Engineer: The target is a bacterial DUF4180 domain-containing protein: MKFIIHNLNNTSAIELLTDEKCFQSEQDALDLMANVDYQFNSRKIIVHKENVDENFFNLRTGLAGGILQKFTNYKVRLAIVGDFTNYSSKSFRDFMYESNKNKLIMFLPDLDTALKEFES

The starting minibinder is: GLRELARRYLGTGDRDEKIRLLKGMRKVLADAYKGVRRANPEMTPADSREAERYLSQYMAVQQELARVEAQ

Analyst: Every structure and effect on binding here comes from computation, not experiment.

Engineer: Binder Met59, on helix 3, lies against target Met33, Asp37, Arg43 and Tyr74, with a backbone hydrogen bond to Arg43. Is M59F a predicted improvement?

Analyst: Yes, a large one, and it becomes the running best. Phenylalanine loses the hydrogen bond but keeps the packing and reaches target Val76, probably filling this partly hydrophobic patch more fully.

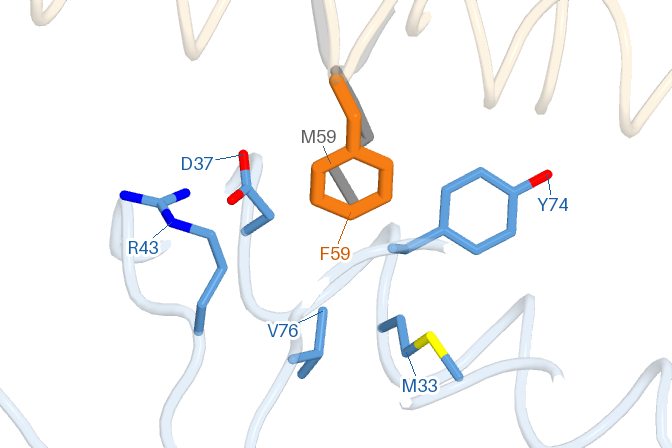
M59F (old side chain gray, new orange) with target Met33, Asp37, Arg43, Tyr74 and Val76 (blue). Here and below, any dashes link polar atoms that lie close in one sampled model; the text goes by what most predictions agree on, which may be fewer bonds.

Engineer: Binder Tyr33 hydrogen-bonds to target Gln27 and Asp31, binder Glu52 to target Tyr74 while salt-bridging Lys70, and binder Leu55 touches target Leu30 and Ala34. How do Y33K, E52W and L55I together alter predicted binding?

Analyst: They erode it badly, leaving no reliable pose. Lost polar pairings may contribute, but no single change can be blamed.

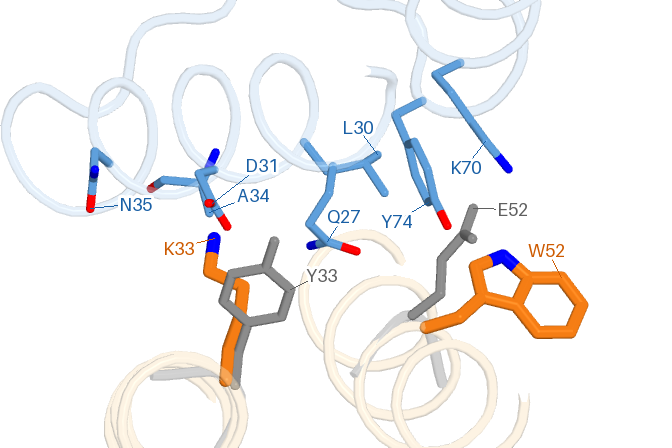
E52W and Y33K overlaid on the earlier pose, near target Gln27, Asp31, Lys70 and Tyr74.

Engineer: Binder Ala30, on helix 2, touches target Tyr38. What does A30F do to predicted affinity?

Analyst: Raises it greatly, so this mutant is the running best. The ring meets target Ala34 and Tyr38, plausibly covering surface that alanine leaves exposed. Binder Arg26 also gains contact with target Tyr38, and binder Lys34 with target Asn35.

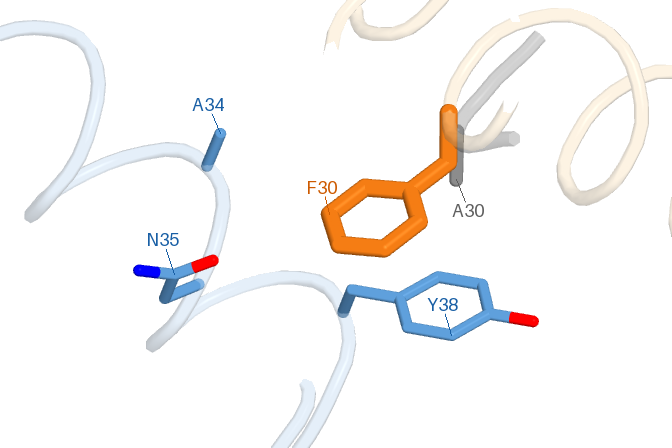
A30F with target Ala34, Asn35 and Tyr38.

Engineer: Does computed binding rise after R26A, which trims that arginine resting on target Tyr38?

Analyst: No, it stays flat, and the change is not kept. Alanine makes no lasting contact, so the arginine's contribution seems dispensable.

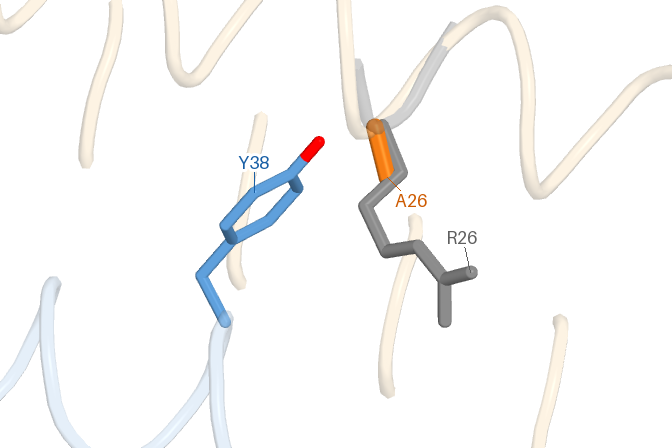
R26A with target Tyr38.

Engineer: Binder Arg26 touches target Tyr38, binder Glu52 pairs with target Lys70 and Tyr74, and binder Gln62 hydrogen-bonds to target Asp37. Should I expect R26E, E52M and Q62R to leave binding intact?

Analyst: No, expect it to be much worse. Binder Arg62 gains a salt bridge to target Asp37, but Glu26 hardly reaches the target, and Met52 retains only target Leu30. Losing the pairings at 52 is a plausible cause, though not isolated.

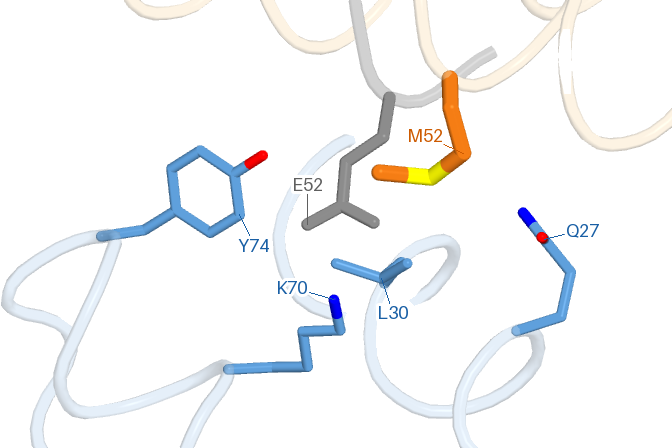
E52M with target Gln27, Leu30, Lys70 and Tyr74.

Engineer: Binder Arg26 touches target Tyr38, binder Tyr58 packs and hydrogen-bonds with target Asp37 and Tyr38, and binder Phe59 meets target Asp37 and Tyr74. Would predicted binding be better or worse after R26A, Y58Q and F59M?

Analyst: Better, and all three enter the running best. Binder Gln58 hydrogen-bonds to target Asp37 and the Ala34 backbone, while the methionine regains its backbone bond to target Arg43. A slimmer polar residue may suit position 58, but this mutant alone cannot assign credit.

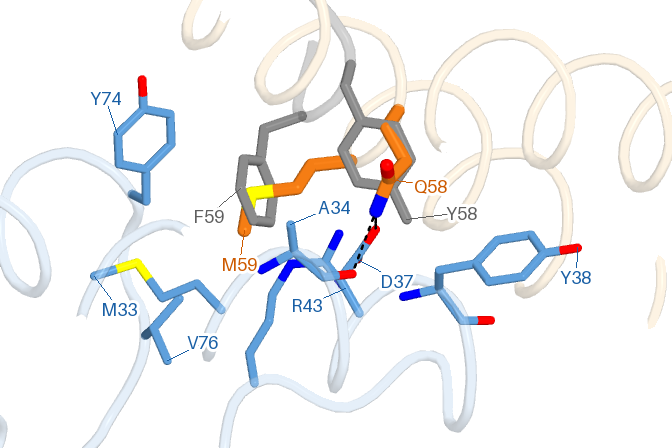
F59M and Y58Q with target Ala34, Asp37, Tyr38, Arg43 and Tyr74.

Engineer: Binder Arg37, on helix 2, lies against target Gln27 and salt-bridges Asp31. Does R37F improve modelled binding?

Analyst: No, it is a severe regression, with no dependable placement on the target. A neutral ring presumably cannot replace the charge pairing.

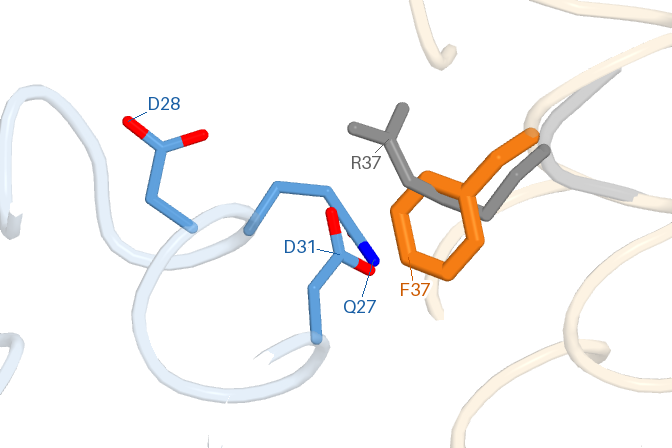
R37F overlaid on the earlier pose, near target Gln27, Asp28 and Asp31.

Engineer: The restored binder Met59 touches target Asp37, Arg43 and Tyr74. How does M59F affect binding in this background?

Analyst: It leaves predicted binding as is, so methionine stays, although the ring adds target Met33 and Val76. Its earlier advantage apparently depends on its neighbours. This mutant also differs from the lone R26A mutant only at 58, which points to Y58Q as the useful part of the triple change.

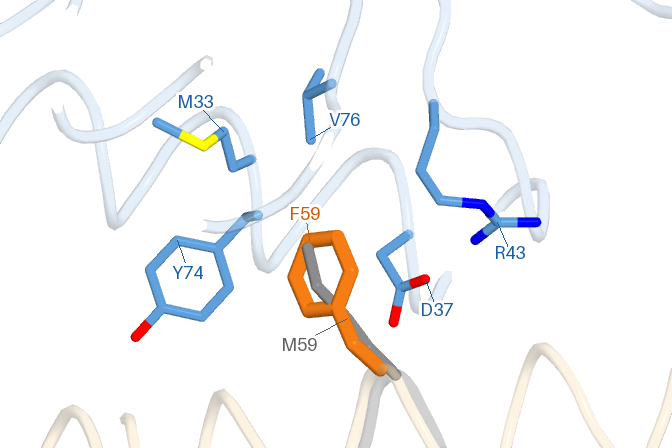
M59F with target Met33, Asp37, Arg43, Tyr74 and Val76.

Engineer: Binder Gln63, on helix 3, only grazes target Asn41 and Arg43. What does Q63D do to affinity?

Analyst: Nothing meaningful in the predictions, and it is dropped. Aspartate forms a salt bridge with target Arg43, perhaps too exposed to water to add much.

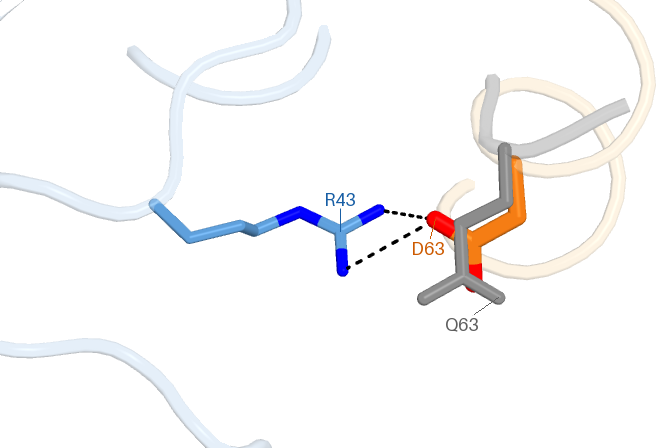
Q63D with target Arg43.

Engineer: Binder Tyr33 hydrogen-bonds to target Gln27 and Asp31, while binder Met59 and Gln63 sit by target Arg43. Does predicted binding rise with Y33K, M59F and Q63D?

Analyst: No, it stays level, and the running best stands. Lysine salt-bridges target Asp31 and lies along Leu30 and Ala34, the ring reaches target Val76, and aspartate pairs with target Arg43. Lysine seems a workable substitute here, casting suspicion on E52W or L55I in the earlier Y33K mutant, though the backgrounds differ.

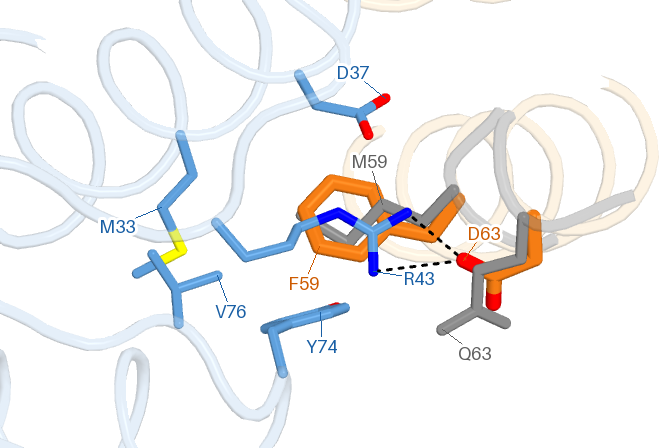
M59F and Q63D with target Asp37, Arg43, Tyr74 and Val76.

Engineer: Binder Phe30 covers target Ala34, Asn35 and Tyr38. Should I expect F30Y to preserve binding or shift it?

Analyst: Expect it preserved, so phenylalanine stays. Tyrosine covers the same residues, suggesting that the ring does the work and the hydroxyl adds little.

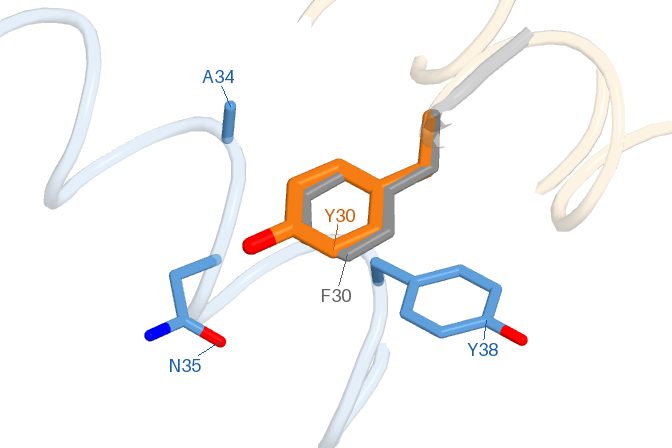
F30Y with target Ala34, Asn35 and Tyr38.

Engineer: Binder Arg37 pairs with target Asp31. Would modelled binding be better or worse after R37E?

Analyst: Far worse, and no trustworthy complex emerges. Reversing the charge probably turns attraction into repulsion from target Asp31 and nearby Asp28.

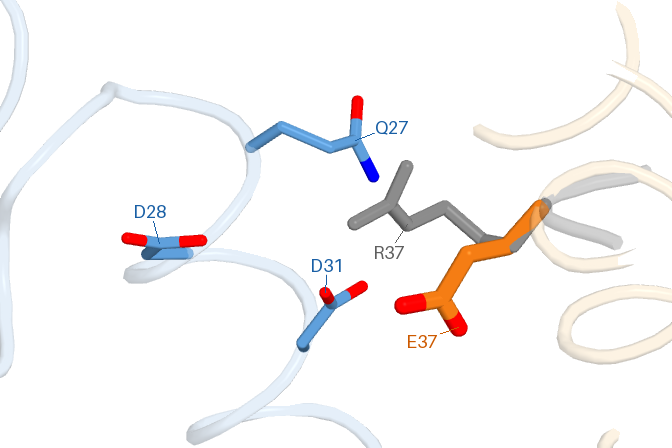
R37E overlaid on the earlier pose, near target Gln27, Asp28 and Asp31.

Engineer: Binder Met59 nestles against target Asp37, Arg43 and Tyr74. Does M59N represent a predicted improvement?

Analyst: No, a large regression, with the binder's position left uncertain. Asparagine is likely too short and polar for a site that accepts methionine or phenylalanine.

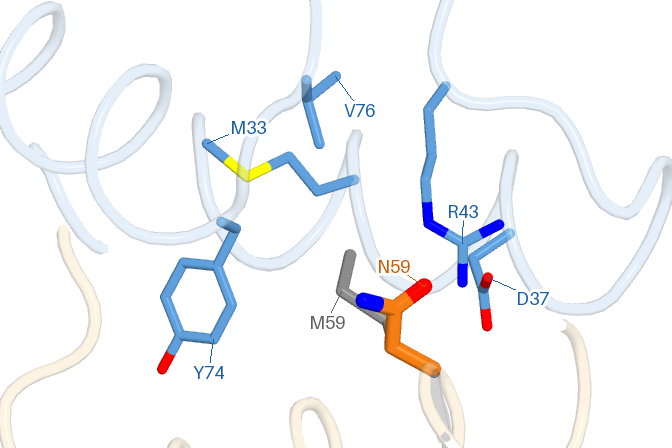
M59N overlaid on the earlier pose, near target Met33, Asp37, Arg43 and Tyr74.

Engineer: How does R37I, replacing the binder arginine against target Gln27 and Asp31, alter computed binding?

Analyst: It erodes it sharply, and no convincing pose remains. With aromatic, acidic and branched replacements all faring poorly, the site appears to need arginine's reach and positive charge.

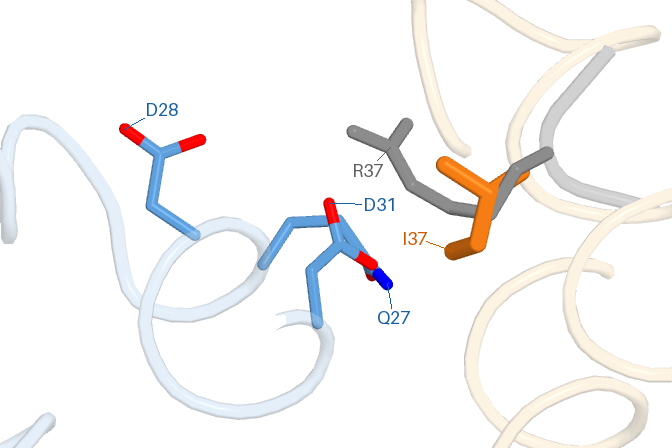
R37I overlaid on the earlier pose, near target Gln27, Asp28 and Asp31.

Engineer: Binder Ala66, late in helix 3, just brushes target Asn41. What does A66G do to affinity?

Analyst: Predicted affinity holds steady, and alanine stays. Glycine makes the same faint contact, so the methyl group probably matters little.

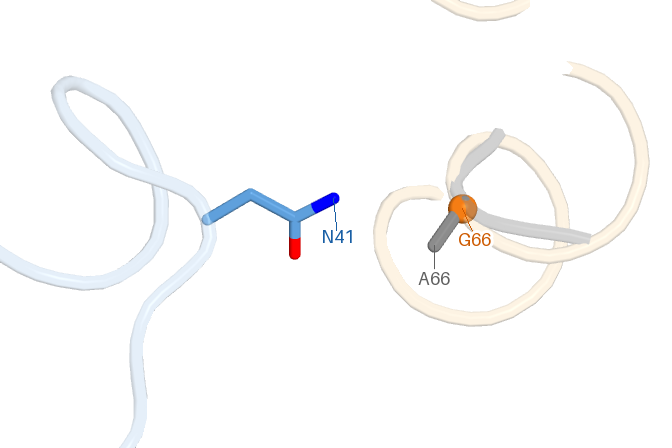
A66G with target Asn41.

Engineer: Binder Asp16 has no stable target contact, binder Phe30 covers target Ala34, Asn35 and Tyr38, and binder Ala66 skims target Asn41. Does modelled binding rise after D16E, F30H and A66R?

Analyst: No, it stays flat, and none is kept. Glutamate remains uninvolved, while histidine keeps the ring contacts and hydrogen-bonds to target Asn35. Arginine bonds to target Asn41 but approaches the like-charged Arg43, so gains and costs may cancel.

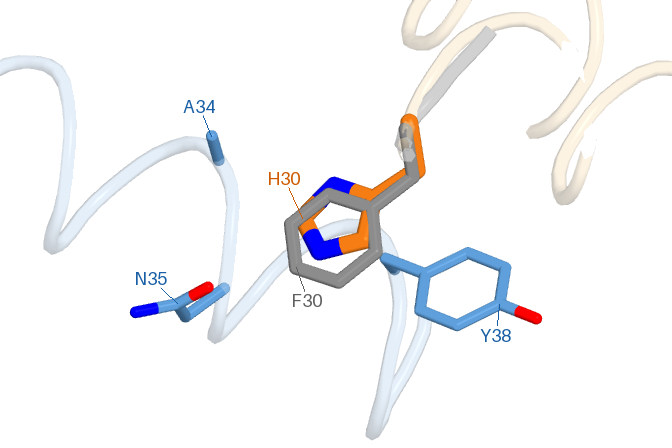
F30H with target Ala34, Asn35 and Tyr38.

Engineer: Binder Leu65, on helix 3, scarcely reaches target Asn41. Should I expect L65N to leave binding intact?

Analyst: No, expect a steep decline, with no well-defined pose. The contacts don't explain this. Leucine may support the binder's own fold, and asparagine is a poorer helix former.

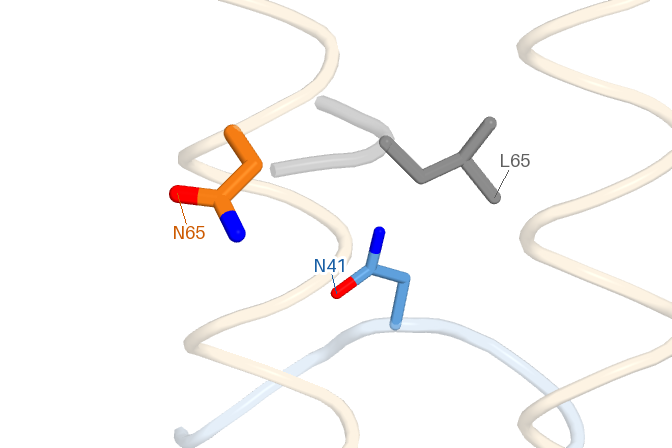
L65N overlaid on the earlier pose, near target Asn41.

Engineer: Binder Lys27 touches target Tyr38, binder Glu52 pairs with target Lys70 and Tyr74, and binder Gln62 hydrogen-bonds to the backbone of target Asp37 and Tyr38. Is predicted binding better or worse after K27A, E52L and Q62K?

Analyst: Much worse. Alanine still touches target Tyr38, and lysine keeps the bond to that residue's backbone but loses the others. Leucine rests on target Leu30 and Tyr74 without glutamate's polar pairings. Losses at 52, 62 or both could be responsible.

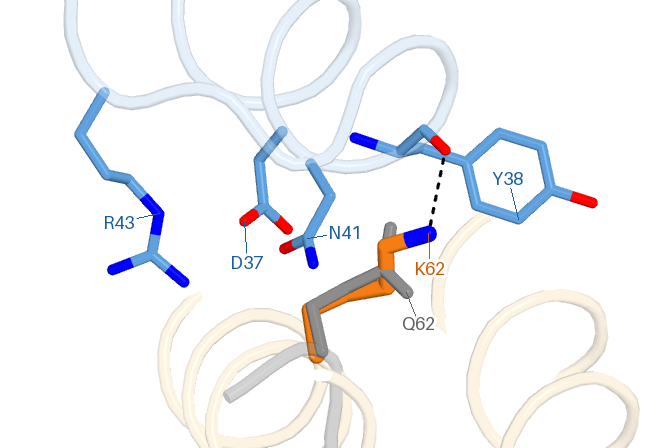
Q62K with target Asp37, Tyr38, Asn41 and Arg43.

Engineer: Which design ranks best overall?

Analyst: The mutant with R26A, A30F and Y58Q, predicted to bind far better than the start: GLRELARRYLGTGDRDEKIRLLKGMAKVLFDAYKGVRRANPEMTPADSREAERYLSQQMAVQQELARVEAQ

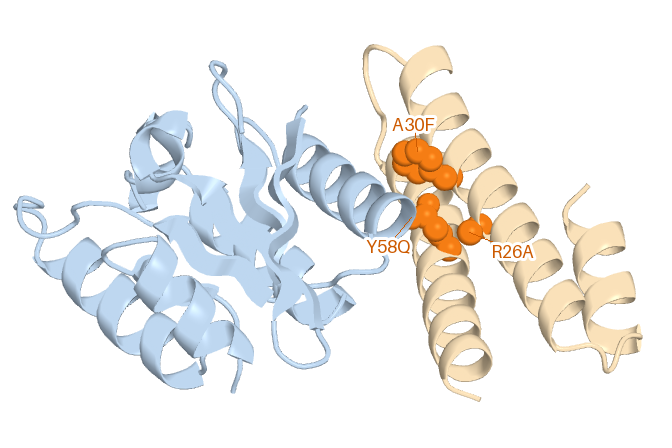
The final complex, target pale blue and binder pale orange, with side chains that differ from the start as orange spheres.

Engineer: What does this target want from a binder?

Analyst: On binder helix 2, the predictions favor a ring at 30 over target Ala34 and Tyr38, a residue at 33 that can bond to target Asp31, and arginine at 37 for that same aspartate. On helix 3, they favor glutamine at 58 beside target Asp37, and methionine or phenylalanine at 59 against target Arg43 and Tyr74. Binder Glu52, facing target Lys70, and binder Gln62 look worth keeping, though that evidence comes only from combined changes.

They argue against removing the positive charge at 37 or putting asparagine at 59 or 65, and they show no clear reward for extra polar contacts at 63 or 66.